Reading a predicted interface, one mutation at a time

The target is a DUF86 domain-containing protein from Pseudomonadota, and the binder is a 66-residue minibinder. Everything below, structures and outcomes alike, comes from computer prediction; no binding has been measured.

Target sequence: MTSLDELRLSDFLQHILDAIERCQRYTSGMDEARFCDDEKTQDAQDAVIRTFEIIGEASNNITKRFPDFAGEHPEIPWRMAIGMRNMLAHGYFTLNLSAIWTTIHRDLPSLHRNLRVLADLIDNQA

Starting binder sequence: DELDALGQFDENNPDVVEALDGMVEWFVRAQPESDETEFRAAVVARGVSPERFDRAIEFHRRLLAQ

The predicted pose of the binder on its target:
Amino acid sequence: MTSLDELRLSDFLQHILDAIERCQRYTSGMDEARFCDDEKTQDAQDAVIRTFEIIGEASNNITKRFPDFAGEHPEIPWRMAIGMRNMLAHGYFTLNLSAIWTTIHRDLPSLHRNLRVLADLIDNQA
Amino acid sequence: DELDALGQFDENNPDVVEALDGMVEWFVRAQPESDETEFRAAVVARGVSPERFDRAIEFHRRLLAQ
């Protein structure tokens, strides 16, 4: 992997990390009922959906441009992150805000921890 | 966006096959109680065989049950 490739990979990883952190800030202090059904939370819902699109788009770029790296890290749910973005971007069925809430609180914390480790390793190798 | 385009599902394109699997995985894990009928109809309309979709749904539901 060249130095330019390492910078591109690090950028994609940082995009995901930043998007998760923003998503967590946007929902800070809420419970599920507030996130899903309060007219006052539409801005937060839209912002969260945008962060999910960023996560999936960056995940797709990593898998396509750095397939060996993605293959070495099966602990990262690359395929599901991409699928999540595709489901949200293309509207194959009615959006379920509770599914988004579940993803935020069940899946994103571990994704952030695992990607932080990988990003630090790449940055230290440079 | 292999399934978003006006094109049809191509089972010989691994990117499109993986995209379908990722969508099914997220659907099953994030919405375990949801009926897949609307999702199934949408992807079948784009050329996904009903049998392929049903296998993918079953596979991910079995994984979730573990």

The site lies on target helices and the loop between them. It has a greasy patch (F52, M80, M84, M87, L88, A99, I100), two loop aromatics (Y92, F93), and several positive residues (K64, R79, R85, R106), with D107 adding a negative charge. The binder meets it with an N-terminal loop, helix 1, a short connecting loop and helix 2. At the start, binder W26 sits in the greasy patch, D15 and D21 pair with K64 and R79, and E38 and F39 reach F93.

Each variant is compared with the baseline, the best design so far. Its mutations are carried forward only if it is predicted to be better. Try to answer each question before reading on.

1. What does E18D do, shortening an acidic side chain on helix 1 of the binder? Prediction: binding is essentially unchanged. E18 only comes near target R79, while D18 contacts it and forms a salt bridge. Nearby, D15 and D21 each give up some contact with K64 and R79. The negative charge is kept, which probably explains the small effect.

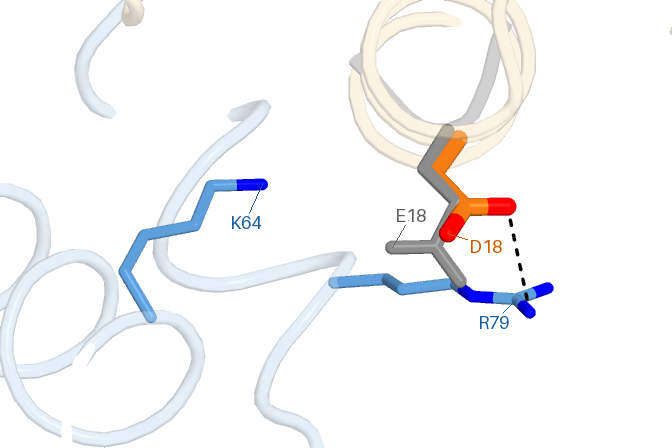
Close-up of E18D, with the old side chain in gray, the new one in orange and target residues K64 and R79 in blue. Here and below, any dashes link polar atoms that lie close in one sampled model; the text goes by what most predictions agree on, which may be fewer bonds.

2. Binder A30, on helix 1, rests against target A99. Would a larger greasy residue, A30L, do better? Prediction: the variant is far inferior by the score. L30 still touches A99, but binder Q31 loses its contact with F93 and its hydrogen bond to N96. The likely reason is size: leucine may be too bulky here.

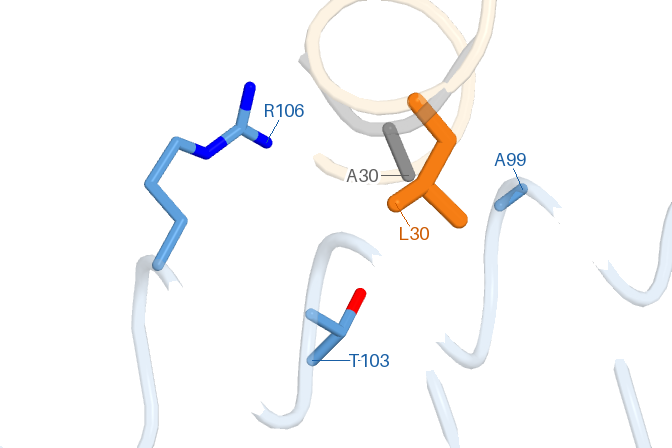
Close-up of A30L beside target residues A99, T103 and R106.

3. What if three mutations arrive together: L3F in the N-terminal loop, Q31Y in the connecting loop and T37A on helix 2? Prediction: the trio outperforms the baseline in silico, so all three are carried forward. F3 now rests on target H90 and Y92, where L3 made only a backbone hydrogen bond to Y92. Y31 keeps Q31's contacts with F93, N96 and A99 and adds M87, though the hydrogen bond to N96 goes. Position 37 has no steady contact before or after. Added aromatic surface may help, but the gain belongs to the set.

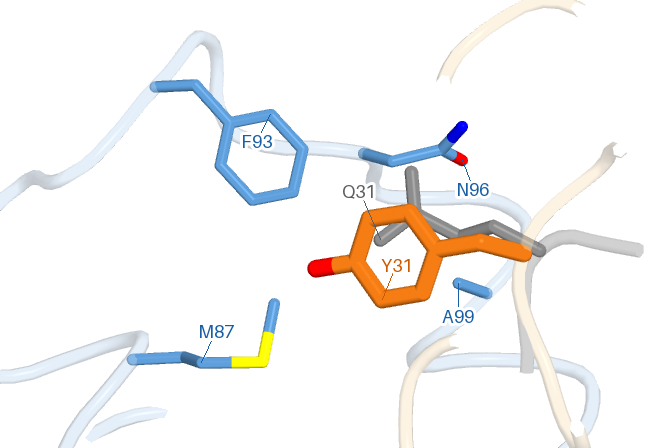
Close-up of Q31Y beside target residues M87, F93, N96 and A99.

4. Can polar residues serve at the same spots? This variant combines E2H, A30Q and Y31N. Prediction: affinity is expected to fall sharply. H2 merely approaches N60 and N86, where E2 had no steady contact. Q30 keeps A99 and gains a hydrogen bond to T103. N31, however, loses all four of Y31's contacts: M87, F93, N96 and A99. Losing that aromatic surface is a plausible cause, though the three mutations are not separated.

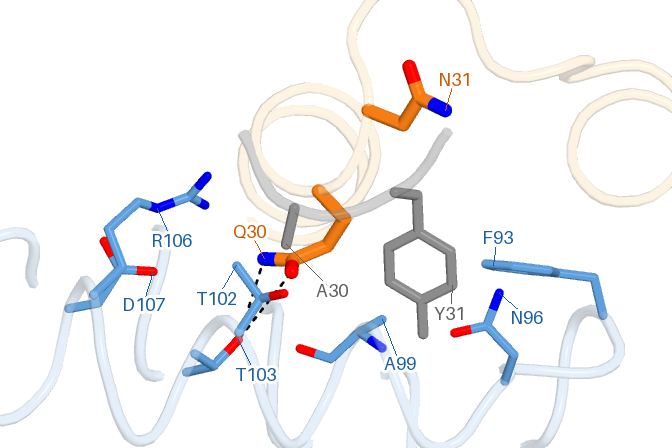
Close-up of A30Q and Y31N, with target residues F93, N96, A99, T102, T103, R106 and D107.

5. How does helix 1 tolerate A19F, M23V and A30N together? Prediction: a large loss. F19 gains contact with target N86, which A19 only approached. V23 keeps G83 and M87 but drops M23's contacts with N86 and Y92. N30 swaps A99 for T103 and D107, with hydrogen bonds to both. Valine is smaller than methionine, which may account for the lost reach, but no single mutation can be blamed.

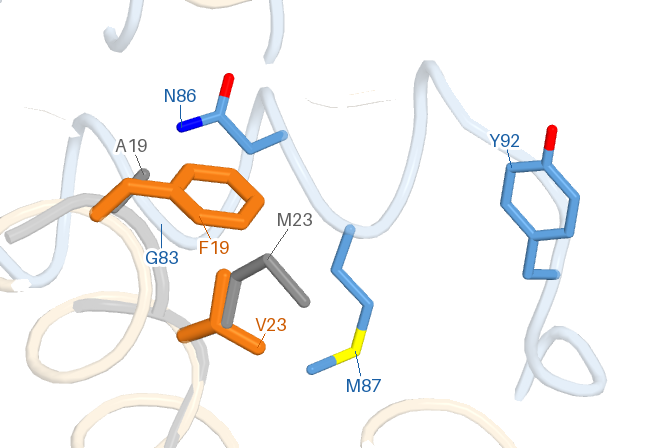
Close-up of A19F and M23V, with target residues G83, N86, M87 and Y92.

6. Does E18D behave differently now that the baseline carries F3, Y31 and A37? Prediction: again, no real change. E18 forms a salt bridge with K64 in this baseline, and D18 forms one with R79 instead. Elsewhere, E25 loses a hydrogen bond to the backbone of M80. Either acid can pair with a positive neighbor, which fits the level score.

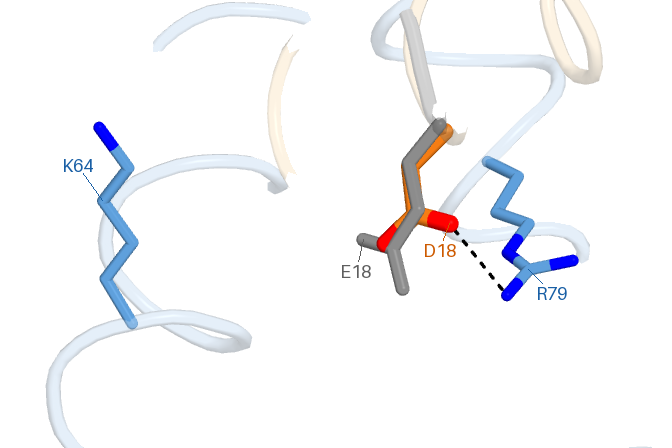
Close-up of E18D on the newer baseline, with target residues K64 and R79.

7. What if the large aromatic on helix 1 is cut back, W26A, alongside E2H and A42N? Prediction: the variant badly underperforms in silico. W26 touches F52, M80, M84, M87, L88 and I100 and hydrogen-bonds to T103; A26 keeps only M84. Meanwhile H2 gains a hydrogen bond to R85, and N42 keeps A42's contact with Y92 while adding a hydrogen bond to its backbone. The lost greasy surface at position 26 is the likeliest cause, though the mutations came as a group.

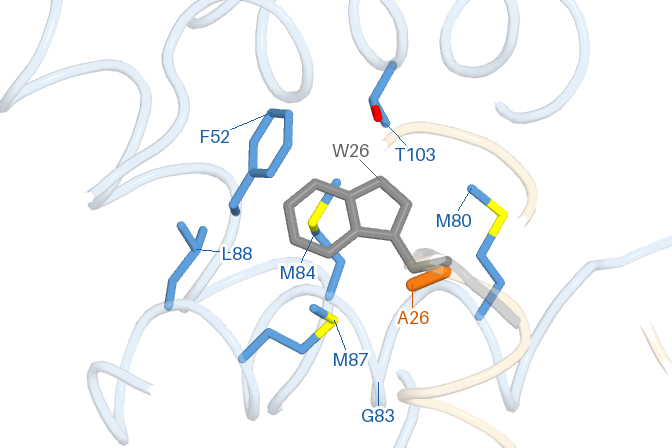
Close-up of W26A, with target residues F52, M80, G83, M84, M87, L88 and T103.

8. Would a smaller aromatic do at that position? Here W26F comes with M23I and E38L. Prediction: much reduced binding. The model finds no placement it trusts, so the new contacts cannot be read. At stake are W26's greasy contacts and hydrogen bond to T103, M23's contacts with G83, N86, M87 and Y92, and E38's contact with F93 and hydrogen bonds to T94. Which change matters most is unresolved.

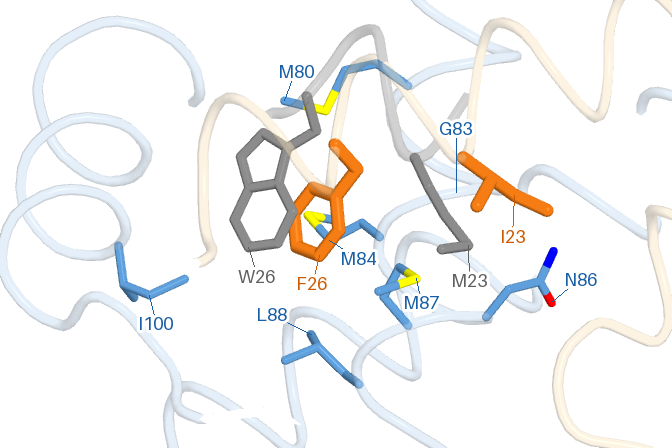
Close-up of M23I and W26F, with target residues M80, G83, M84, N86, M87, L88 and I100.

9. Leucine is branched; might the slimmer, more flexible A30M fit better beside A99? Prediction: no, the score drops a long way. M30 touches more of the target than A30 does, reaching A99, T102, T103 and R106. Yet W26 loses I100 and R29 loses its contact with R106. Bulk at position 30 seems to cost more than its added contacts return.

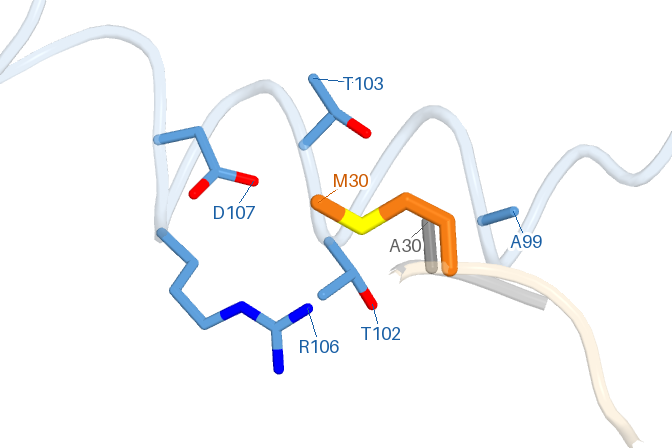
Close-up of A30M, with target residues A99, T102, T103, R106 and D107.

10. How do charge changes along helix 1 fare: D15E, E18R and R29E? Prediction: the trio is expected to reduce affinity greatly. E15 keeps the salt bridge with K64. R18 gives up E18's salt bridge with K64 and lies against R79. E29 trades R29's salt bridge with D107 for one with R106, and its backbone still hydrogen-bonds to R106. Placing positive R18 against positive R79 is one likely penalty, but the set doesn't isolate it.

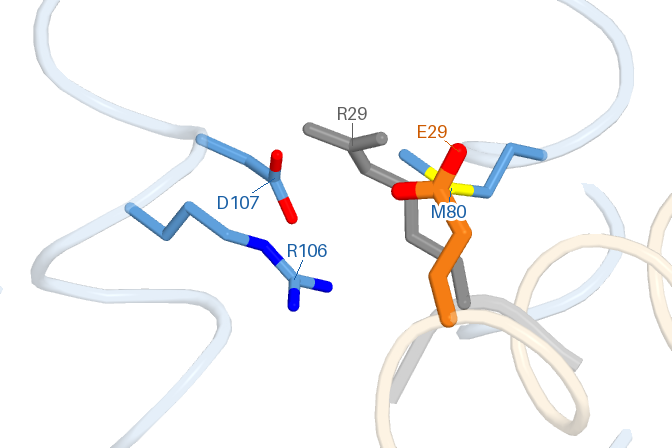
Close-up of R29E, with target residues M80, R106 and D107.

11. What follows from E18R, A19R and E38Q? Prediction: a severe loss, with the binder placed differently on the target. R18 only nears T94, losing the K64 salt bridge. R19 has no steady contact, where A19 came near N86. Q38 has none either, whereas E38 touches F93 and hydrogen-bonds to T94. Fewer negative charges facing a positive site may contribute, but the shifted pose prevents a residue-by-residue verdict.

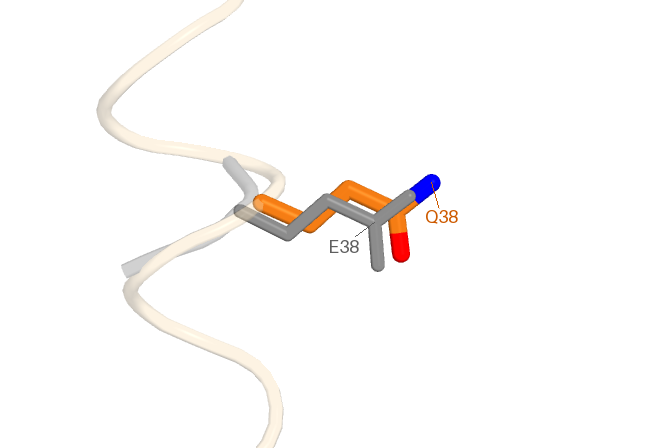
Close-up of E38Q, with the old binder laid onto the new pose; no target residue is close enough to be drawn.

12. Can the phenylalanines be trimmed? The mutations are F27L, P32N and F39V. Prediction: the variant is inferior by a wide margin. In the baseline F27 touches F93, F39 touches M87 and F93, and P32 lies near N96. The model gives no trustworthy placement for the variant, so its contacts stay unknown. Losing two aromatic rings is a reasonable suspect, not a proven one.

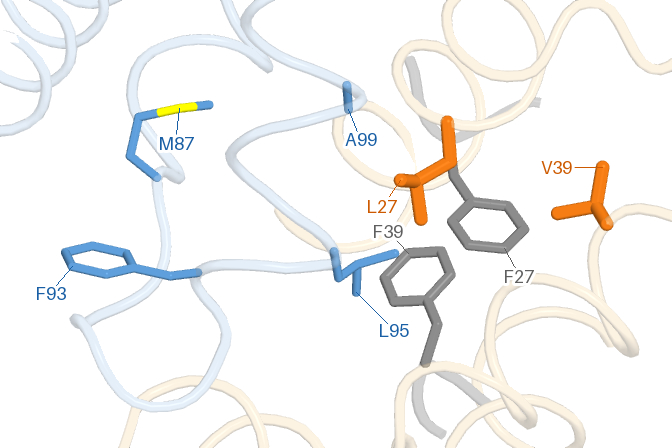
Close-up of F27L and F39V, with target residues M87, F93, L95 and A99.

13. What happens with L6E in the N-terminal loop, D21E on helix 1 and E38D on helix 2? Prediction: binding comes out about level. E6 loses L6's contact with Y92. E21 still touches R79 but no longer forms D21's salt bridge. D38 only approaches F93 and loses E38's hydrogen bonds to T94. The contacts alone don't explain why the score holds.

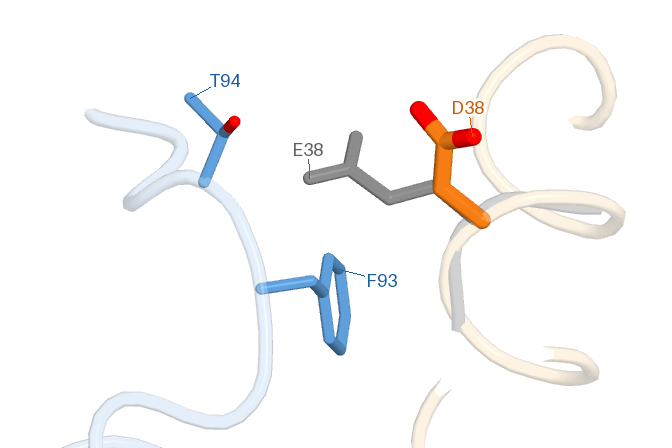
Close-up of E38D, with target residues F93 and T94.

14. Do F3W, L6N and Y31I improve the two loops? Prediction: they make the design worse, though less drastically than many variants above. W3 keeps Y92 and gains a hydrogen bond to it, but loses F3's contact with H90. N6 loses Y92 altogether. I31 keeps F93 and A99 but drops Y31's contacts with M87 and N96. Reduced loop contact may be the reason, shared among the three in unknown proportion.

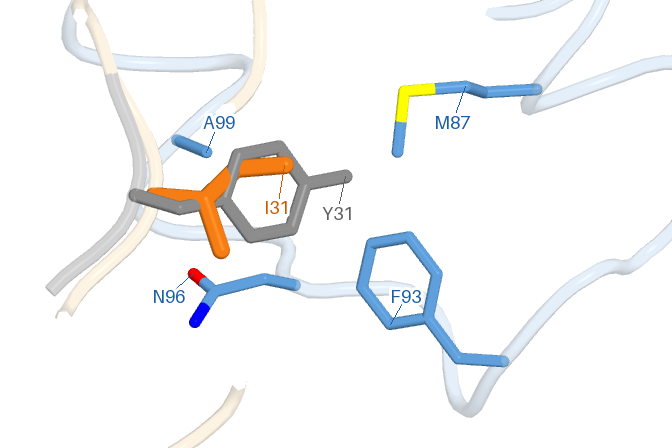
Close-up of Y31I, with target residues M87, F93, N96 and A99.

15. Is A30I, branched close to the backbone, any easier to accommodate? Prediction: a heavy loss once more. I30 keeps A99 and adds T102, while W26 loses I100 and R29 loses R106. As with the other larger residues here, size is the likely problem.

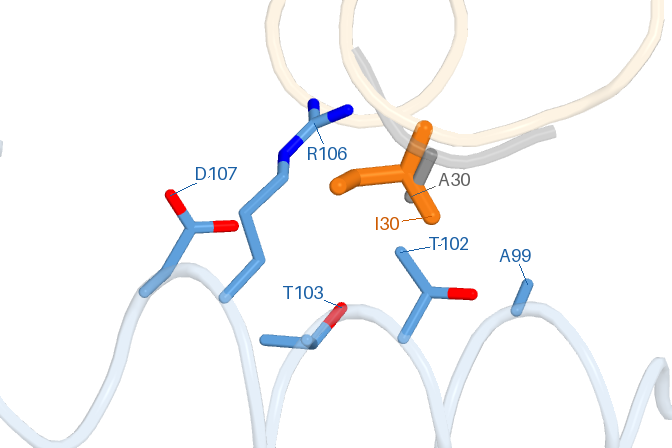
Close-up of A30I, with target residues A99, T102, T103, R106 and D107.

16. Binder A5, in the N-terminal loop, has no steady target contact. What does A5P bring? Prediction: binding is improved, and P5 joins the baseline. P5 touches N86, D4 gains contact with and a hydrogen bond to Y92, and F3 gains a backbone hydrogen bond to R85. E25 loses its hydrogen bond to the backbone of M80. Proline stiffens a chain, which may help hold this loop in place.

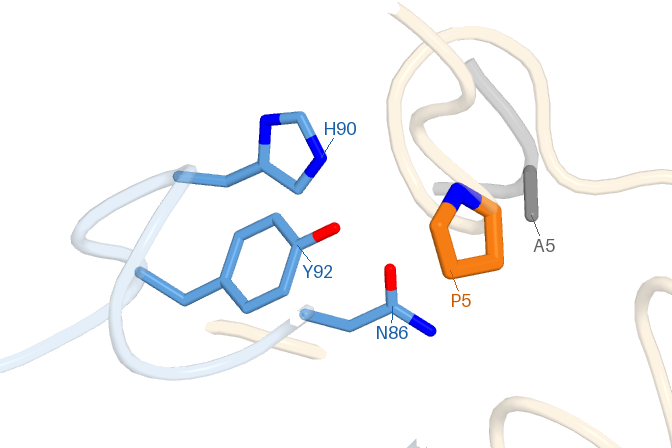
Close-up of A5P, with target residues N86, H90 and Y92.

17. Does position 31 need a ring, or simply grease? Y31L tests this alone. Prediction: the variant falls far behind the baseline. L31 keeps F93 and A99 but loses M87 and N96; W26 also loses F52. Leucine is greasy but smaller and not aromatic, so tyrosine's larger ring probably matters.

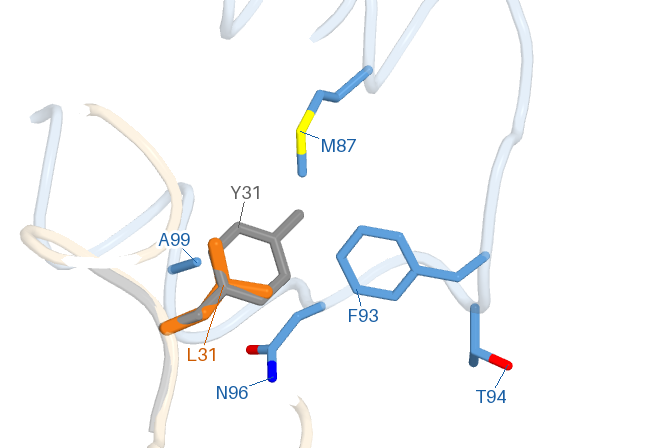
Close-up of Y31L, with target residues M87, F93, T94, N96 and A99.

18. Finally, does P32T, in the connecting loop, disturb anything? Prediction: the score barely moves. Both P32 and T32 only come near N96. With so little contact to lose, a neutral result is unsurprising.

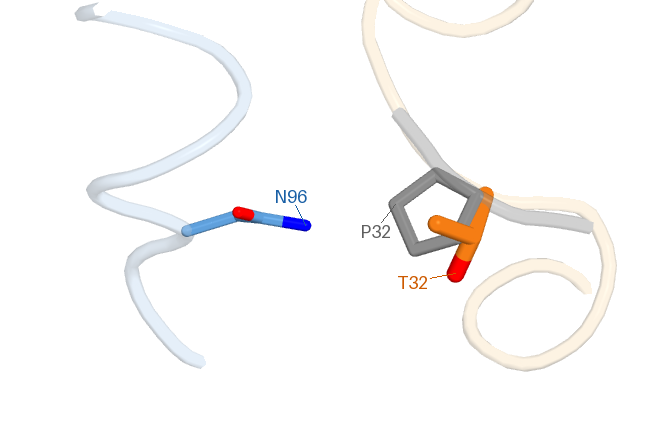
Close-up of P32T, with target residue N96.

The best design is therefore the baseline carrying L3F, A5P, Q31Y and T37A. It is predicted to be far superior to the starting design, with a confidently modelled interface.

Final binder sequence: DEFDPLGQFDENNPDVVEALDGMVEWFVRAYPESDEAEFRAAVVARGVSPERFDRAIEFHRRLLAQ

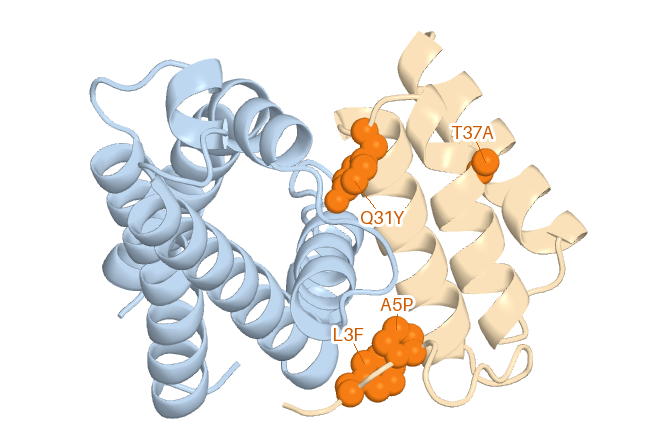
The whole final complex, with the target in pale blue, the binder in pale orange and the side chains that differ from the start as orange spheres.

What does this target want from a binder? The predictions favor a large aromatic at position 26, where W26 fills the patch around F52, M80, M84, M87, L88 and I100; both replacements did badly, though always in company. They favor tyrosine at 31, against M87, F93, N96 and A99. Leucine alone fails there, and isoleucine and asparagine fail within sets.

Position 30 should stay small. Leucine, methionine and isoleucine each cost a great deal on their own, even when they add contacts, and glutamine and asparagine appear only in losing sets.

Facing K64 and R79, keep acids at 15, 18 and 21. Aspartate and glutamate are interchangeable at 18, while arginine there appears only in poor combinations. R29, beside D107, is best left alone, though its reversal was never tested by itself.

M23, F27 and F39 supply greasy contact with M87, Y92 or F93, and trimming them coincides with large losses, again in sets. Position 38 is less clear: aspartate sits in a neutral set, glutamine and leucine in poor ones.

In the N-terminal loop, proline at 5 is a predicted gain by itself, and phenylalanine at 3 belongs to a winning set. Position 32 tolerates change. Above all, avoid judging a mutation by its own contacts alone: at position 30, more contact came with a worse prediction.